The target was a lipoyl-binding domain-containing protein from unclassified Candidatus Rokubacteria, or possibly a single domain of it.

Target sequence: MATVERYRFPPDLWYESREHLWVRVERGDAGGAAPDVGRDGAPTVTIGIDEMGQEALGEVVYVDLLGAGAAVRRGAALGSLEAEKMVRPVLAPVSGTLLDVNDALLAAPRLLNSDPYGAGWLVRIRASRWEAERADLLHGDEAVAAWARRELEAER

Starting minibinder sequence: SEEEEREEAKAELRALAFRLMVAMANPNATVEDKLEIIEQMIEVAKPEDEELAEELEEIAEEVKEAESEEELYDLYMEILEALHKFLLQ

Every structure and every effect on binding described here was computed, not measured.

## Variant 1: positions 14, 21 and 87

R14K+M21E+L87K was a poorer predicted binder than the starting design, which remained the baseline. On the binder's helix 1, Arg14 had packed on target Tyr62 and formed a salt bridge with Glu82, while Met21 had rested on target Ala77, Leu78 and Gly79. On helix 4, binder Leu87 had also packed against target Glu82. The variant could not be placed reliably, so its contacts were unknown. A charged glutamate on the nonpolar patch beneath Met21 was one plausible cost.

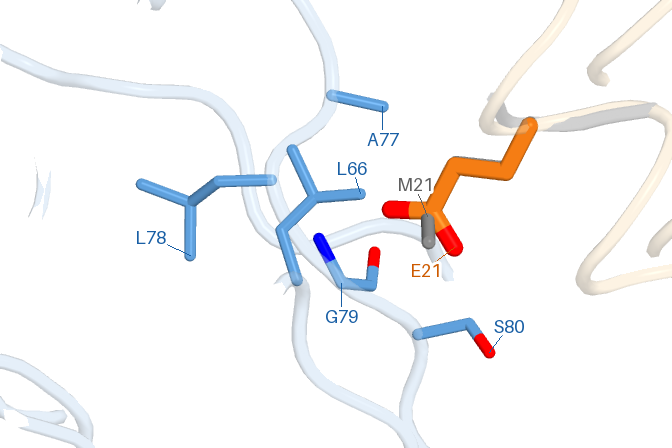
M21E near target Ala77, Leu78 and Gly79, with the variant laid onto the baseline pose, the old side chain in gray, the new one in orange and target residues in blue. Throughout, dashed lines are the polar contacts of just the one model drawn; the description keeps to bonds found in a majority of the models.

## Variant 2: positions 21 and 88

M21R+L88R also gave a poorer predicted binder, with no dependable pose. It removed binder Met21 from the target's Ala77–Gly79 stretch and binder Leu88, near the end of helix 4, from target loop residue Glu84. Arginine might suit that acidic neighbor, but at position 21 it would bring a charge to a surface with no side chain to balance it.

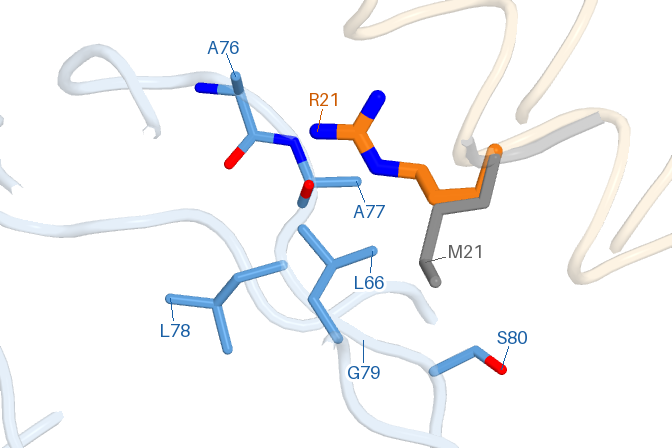
M21R overlaid on the baseline pose beside target Leu66, Ala77, Leu78 and Gly79.

## Variant 3: positions 69 and 88

E69D+L88M left predicted binding essentially unchanged and was not kept. Neither glutamate nor aspartate at binder position 69, on helix 4, made a steady target contact. Binder Met88 packed on target Val61 and Glu82, where leucine had lain against Glu84. Trading one nonpolar contact for another suggested some freedom at this end of the helix.

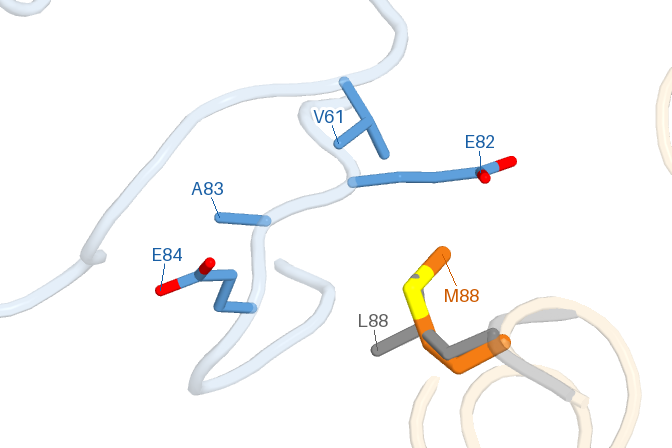
L88M beside target Val61, Glu82, Ala83 and Glu84.

## Variant 4: positions 14, 21 and 80

With R14Y+M21Q+L80F, the design became a poorer predicted binder and its placement was uncertain. Tyrosine could not reproduce binder Arg14's salt bridge to target Glu82, and glutamine made position 21 polar. Binder Leu80, on helix 4, had packed on target strand residues Val87 and Pro89, where a rigid ring may have fitted less well. Any of the three could have been responsible.

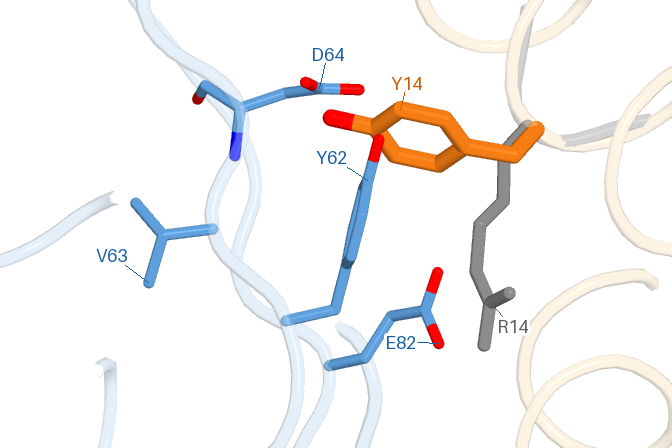
R14Y laid onto the baseline pose near target Tyr62, Asp64 and Glu82.

## Variant 5: positions 18 and 21

F18W+M21W made a poorer predicted binder. Binder Phe18 had covered target Asp64, Leu65 and Leu66, one helical turn from where Met21 met Ala77–Gly79. Both replacements were hydrophobic, yet no convincing pose emerged. Two neighboring tryptophans may simply have been too bulky to let helix 1 lie against the target's strands.

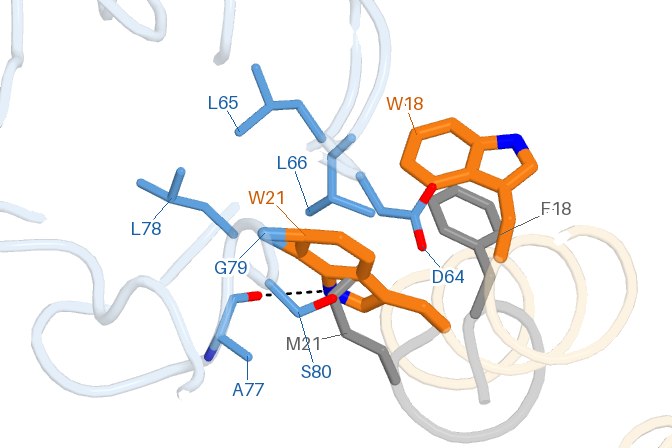
F18W and M21W with target Asp64, Leu65, Leu66, Ala77, Leu78 and Gly79.

## Variant 6: positions 14 and 87

The result of R14E+L87F was a poorer predicted binder whose position on the target was unresolved. Binder Arg14 and Leu87 had both contacted target Glu82, from different helices. Glutamate at 14 would turn an attraction into a likely repulsion, although the larger ring at 87 may also have contributed.

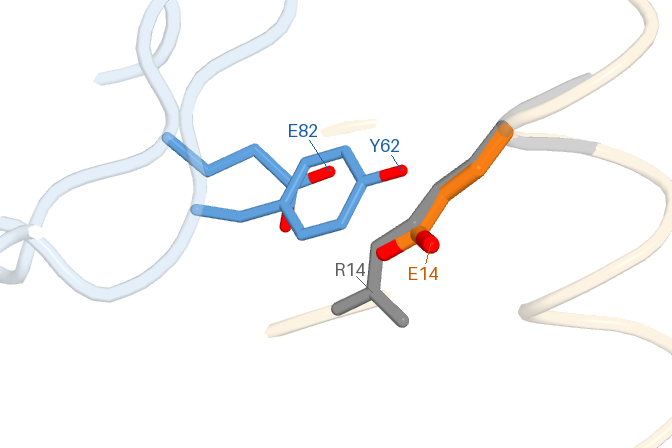
R14E superimposed on the baseline pose next to target Tyr62 and Glu82.

## Variant 7: positions 76 and 80

Y76D+L80W was a poorer predicted binder than the baseline. Binder Tyr76, on helix 4, had only grazed target Pro89, whereas Leu80 had packed on both Val87 and Pro89. No trustworthy pose was found. Tryptophan may have crowded this strand, and aspartate would have placed a charge beside a nonpolar contact.

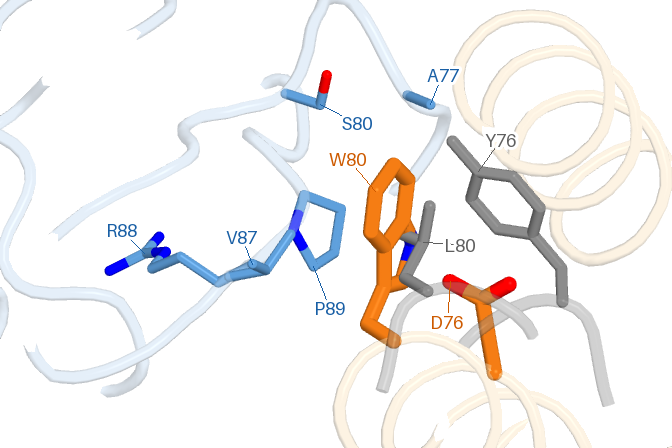
Y76D and L80W near target Val87, Arg88 and Pro89.

## Variant 8: positions 14 and 18

R14Y+F18L likewise produced a poorer predicted binder, without a settled pose. The binder gave up the charge that paired with target Glu82, along with the aromatic ring that covered target Asp64–Leu66. Leucine kept position 18 hydrophobic but offered less surface, so helix 1 may have lost two adjacent supports at once.

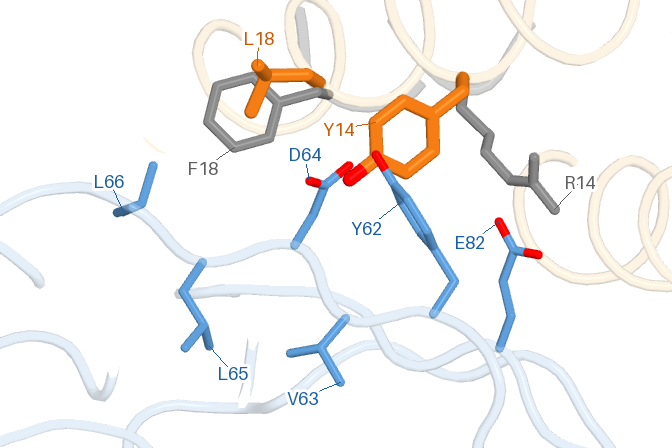
R14Y and F18L laid onto the baseline pose near target Tyr62, Asp64, Leu65, Leu66 and Glu82.

## Variant 9: positions 25 and 88

A25Q+L88Q was a far better predicted binder and became the baseline. Binder Ala25, on helix 1, had scarcely reached target Ala77. The longer Gln25 packed on loop residues Ala76 and Ala77 and hydrogen-bonded to the Ala77 backbone. Binder Gln88 exchanged leucine's packing on target Glu84 for a hydrogen bond to Glu82.

Elsewhere, binder His84 gained a hydrogen bond to the target Glu84 backbone, while binder Met21 lost contact with target Leu78. Amides that reached exposed polar groups plausibly secured both helices, though neither mutation was tested alone.

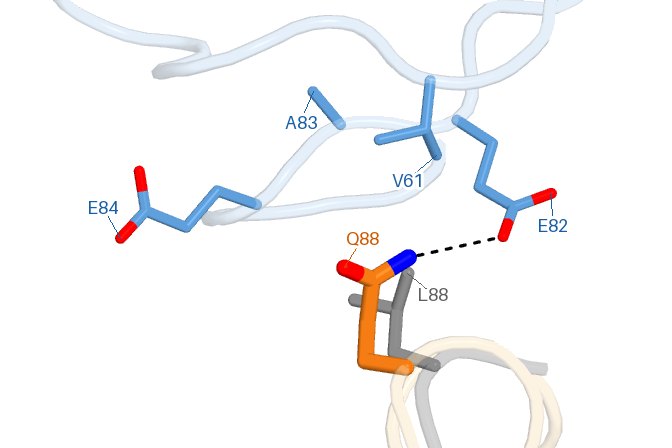
L88Q beside target Val61, Glu82, Ala83 and Glu84.

## Variant 10: positions 18, 25 and 87

F18R+Q25R+L87F yielded a far poorer predicted binder, and its pose shifted. Binder Arg18 left phenylalanine's site on target Asp64–Leu66, forming a salt bridge with Glu82, hydrogen-bonding to the Ala83 and Glu84 backbones and packing on Val87. Binder Arg25 packed on target Tyr62 in place of the Ala76–Ala77 loop, and binder Phe87 had no steady contact. The new polar interactions apparently did not make up for the original fit.

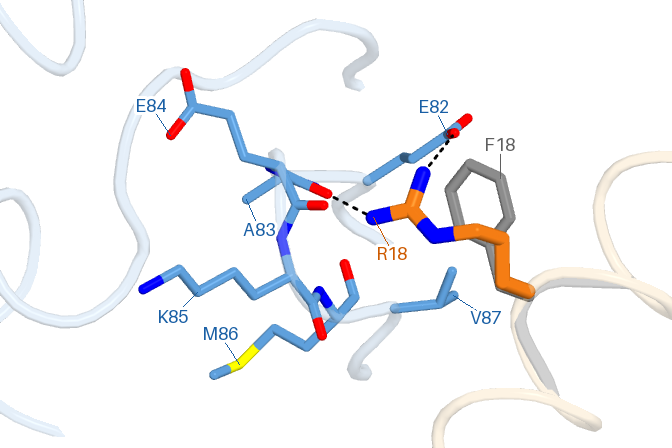
F18R near target Glu82, Ala83, Glu84 and Val87, with the old binder laid onto the new pose.

## Variant 11: positions 26, 81 and 88

N26D+E81D+Q88K gave a better predicted binder, and all three mutations were carried forward. Binder Asp81, on helix 4, formed a salt bridge with target Arg88, where the longer glutamate had made no steady contact. Binder Lys88 gave up glutamine's hydrogen bond to target Glu82 and only brushed Glu84. Binder loop position 26 had no lasting contact before or after. The salt bridge was the most visible candidate for the gain, and the lost hydrogen bond appeared dispensable.

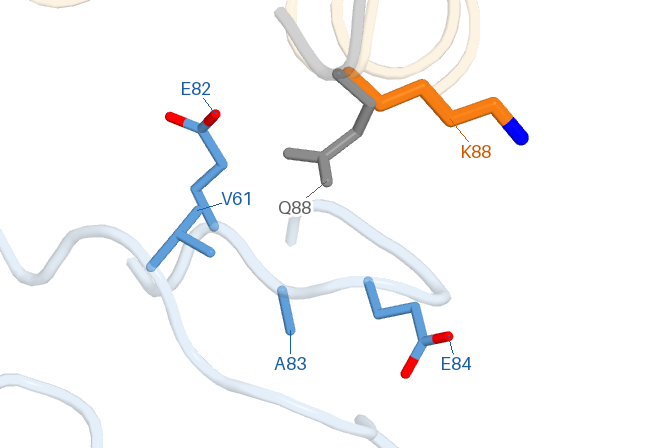
Q88K near target Val61, Glu82, Ala83 and Glu84.

## Variant 12: positions 14 and 76

After R14F+Y76F, the design was a far poorer predicted binder and could no longer be positioned with confidence. At binder position 76, the mutation removed only a hydroxyl from a residue that lightly touched target Pro89. Losing binder Arg14 seemed the likelier cause: phenylalanine might pack on target Tyr62, but could not pair with Glu82.

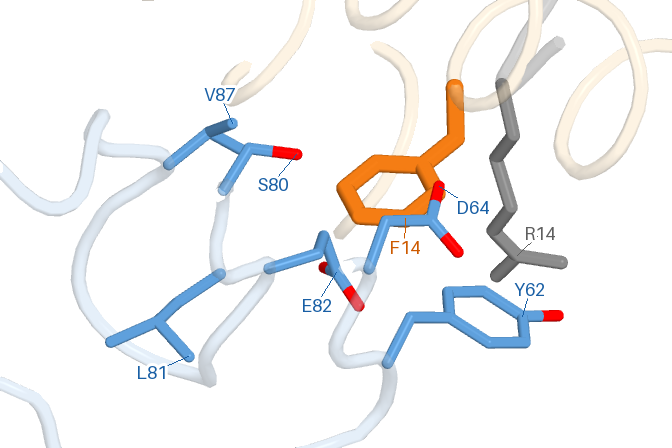
R14F among target Tyr62, Asp64, Ser80 and Glu82.

## Variant 13: positions 31 and 73

V31T+Y73M was a better predicted binder and became the new baseline. Binder position 31, on helix 2, made no steady target contact with either side chain. On helix 4, binder Tyr73 had by now only skimmed target Pro89 and Leu91, and Met73 made a similarly faint contact with Ala77.

The clearer changes were indirect: binder Met21 regained target Leu78, and binder Glu69 formed a salt bridge with target Arg73. The flexible methionine may have let the helices settle differently, but the mutated residues' own contacts did not explain the gain.

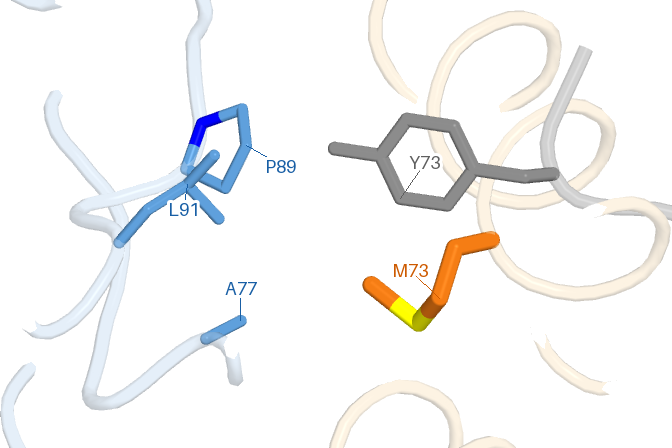
Y73M near target Ala77, Pro89 and Leu91.

## Variant 14: positions 48, 50 and 79

E48V+E50P+I79V made a far poorer predicted binder, with no reliable pose. None of the original binder residues, Glu48 on helix 2, Glu50 on helix 3 or Ile79 on helix 4, had steadily touched the target, so contacts offered no explanation. Valine and proline may have disturbed the junction between helices 2 and 3, or the smaller residue at 79 may have loosened the binder's own packing.

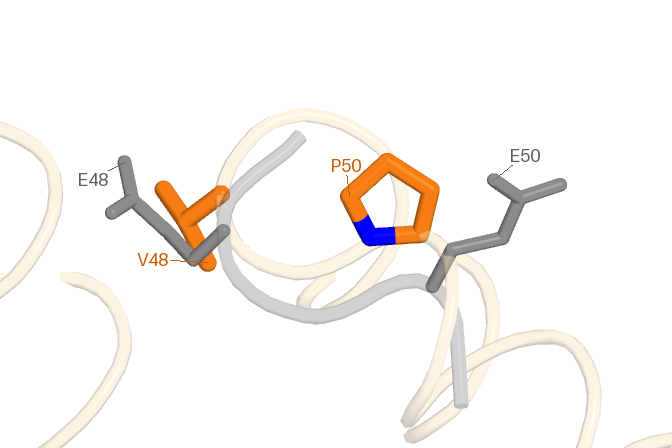
E48V and E50P, with no target residue close enough to be drawn.

## Variant 15: positions 21, 25 and 88

M21L+Q25V+K88R was a far poorer predicted binder than the baseline. Binder Leu21 kept target Ala77 and Gly79 but lost methionine's contacts with Leu66 and Leu78. Binder Val25 still packed on target Ala76 and Ala77, without glutamine's backbone hydrogen bond. Binder Arg88 made only glancing contacts with target Val61, Ala83 and Glu84, and the bridge from binder Glu69 to target Arg73 disappeared. The shorter, branched side chains on helix 1 probably lacked the reach of those they replaced.

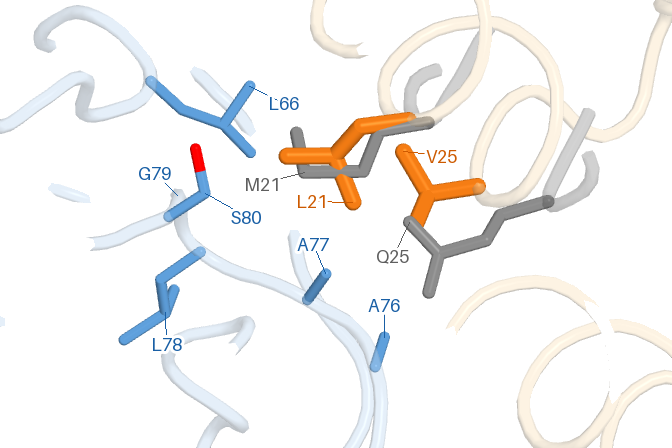
M21L and Q25V beside target Leu66, Ala76, Ala77, Leu78 and Gly79.

## The resulting design and the target's preferences

The best design was variant 13, which carried A25Q+N26D+V31T+Y73M+E81D+L88K relative to the start. It was a far better predicted binder than the starting design, with a confidently modelled interface.

Its sequence: SEEEEREEAKAELRALAFRLMVAMQDPNATTEDKLEIIEQMIEVAKPEDEELAEELEEIAEEVKEAESEEELMDLYMEILDALHKFLKQ

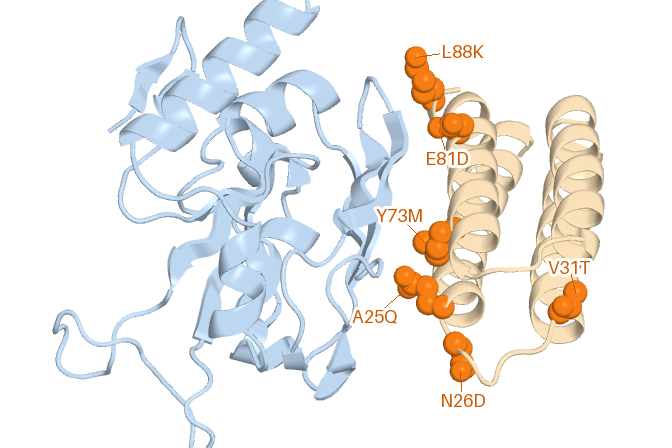
The whole final complex, with the target in pale blue, the binder in pale orange and side chains that differ from the start as orange spheres.

Because mutations always came in groups, the preferences of individual positions remained inferences. On binder helix 1, the predictions favored arginine at 14, against target Tyr62 and Glu82; phenylalanine at 18, over target Asp64–Leu66; and the long, unbranched methionine at 21, reaching target Leu66 and Ala77–Gly79. Every variant that replaced one of these fared worse. At 25 they favored glutamine, which could both pack on the target's Ala76–Ala77 loop and hydrogen-bond to its backbone.

On binder helix 4, the favored design had medium-sized hydrophobic residues: Met77 on target Pro89, Leu80 on target Val87 and Arg88, and Leu87 on target Glu82. Binder His84, which was never varied, hydrogen-bonded to the backbones of target Ala83, Glu84 and Met86 and packed along Lys85–Val87. Acidic residues appeared useful near the target's arginines: binder Glu69 paired with Arg73, and binder Asp81 paired with Arg88 when introduced, although that bridge was not among the final design's steady contacts. Binder position 88 accommodated leucine, methionine, glutamine and lysine, while arginine appeared only in poorer variants.

The predictions argued against removing Arg14, changing the size or polarity of positions 18 and 21, putting aromatic bulk at 80 or 87, and making substitutions likely to unsettle the binder's fold. They favored keeping the central packing intact and adding polar contacts around its edges.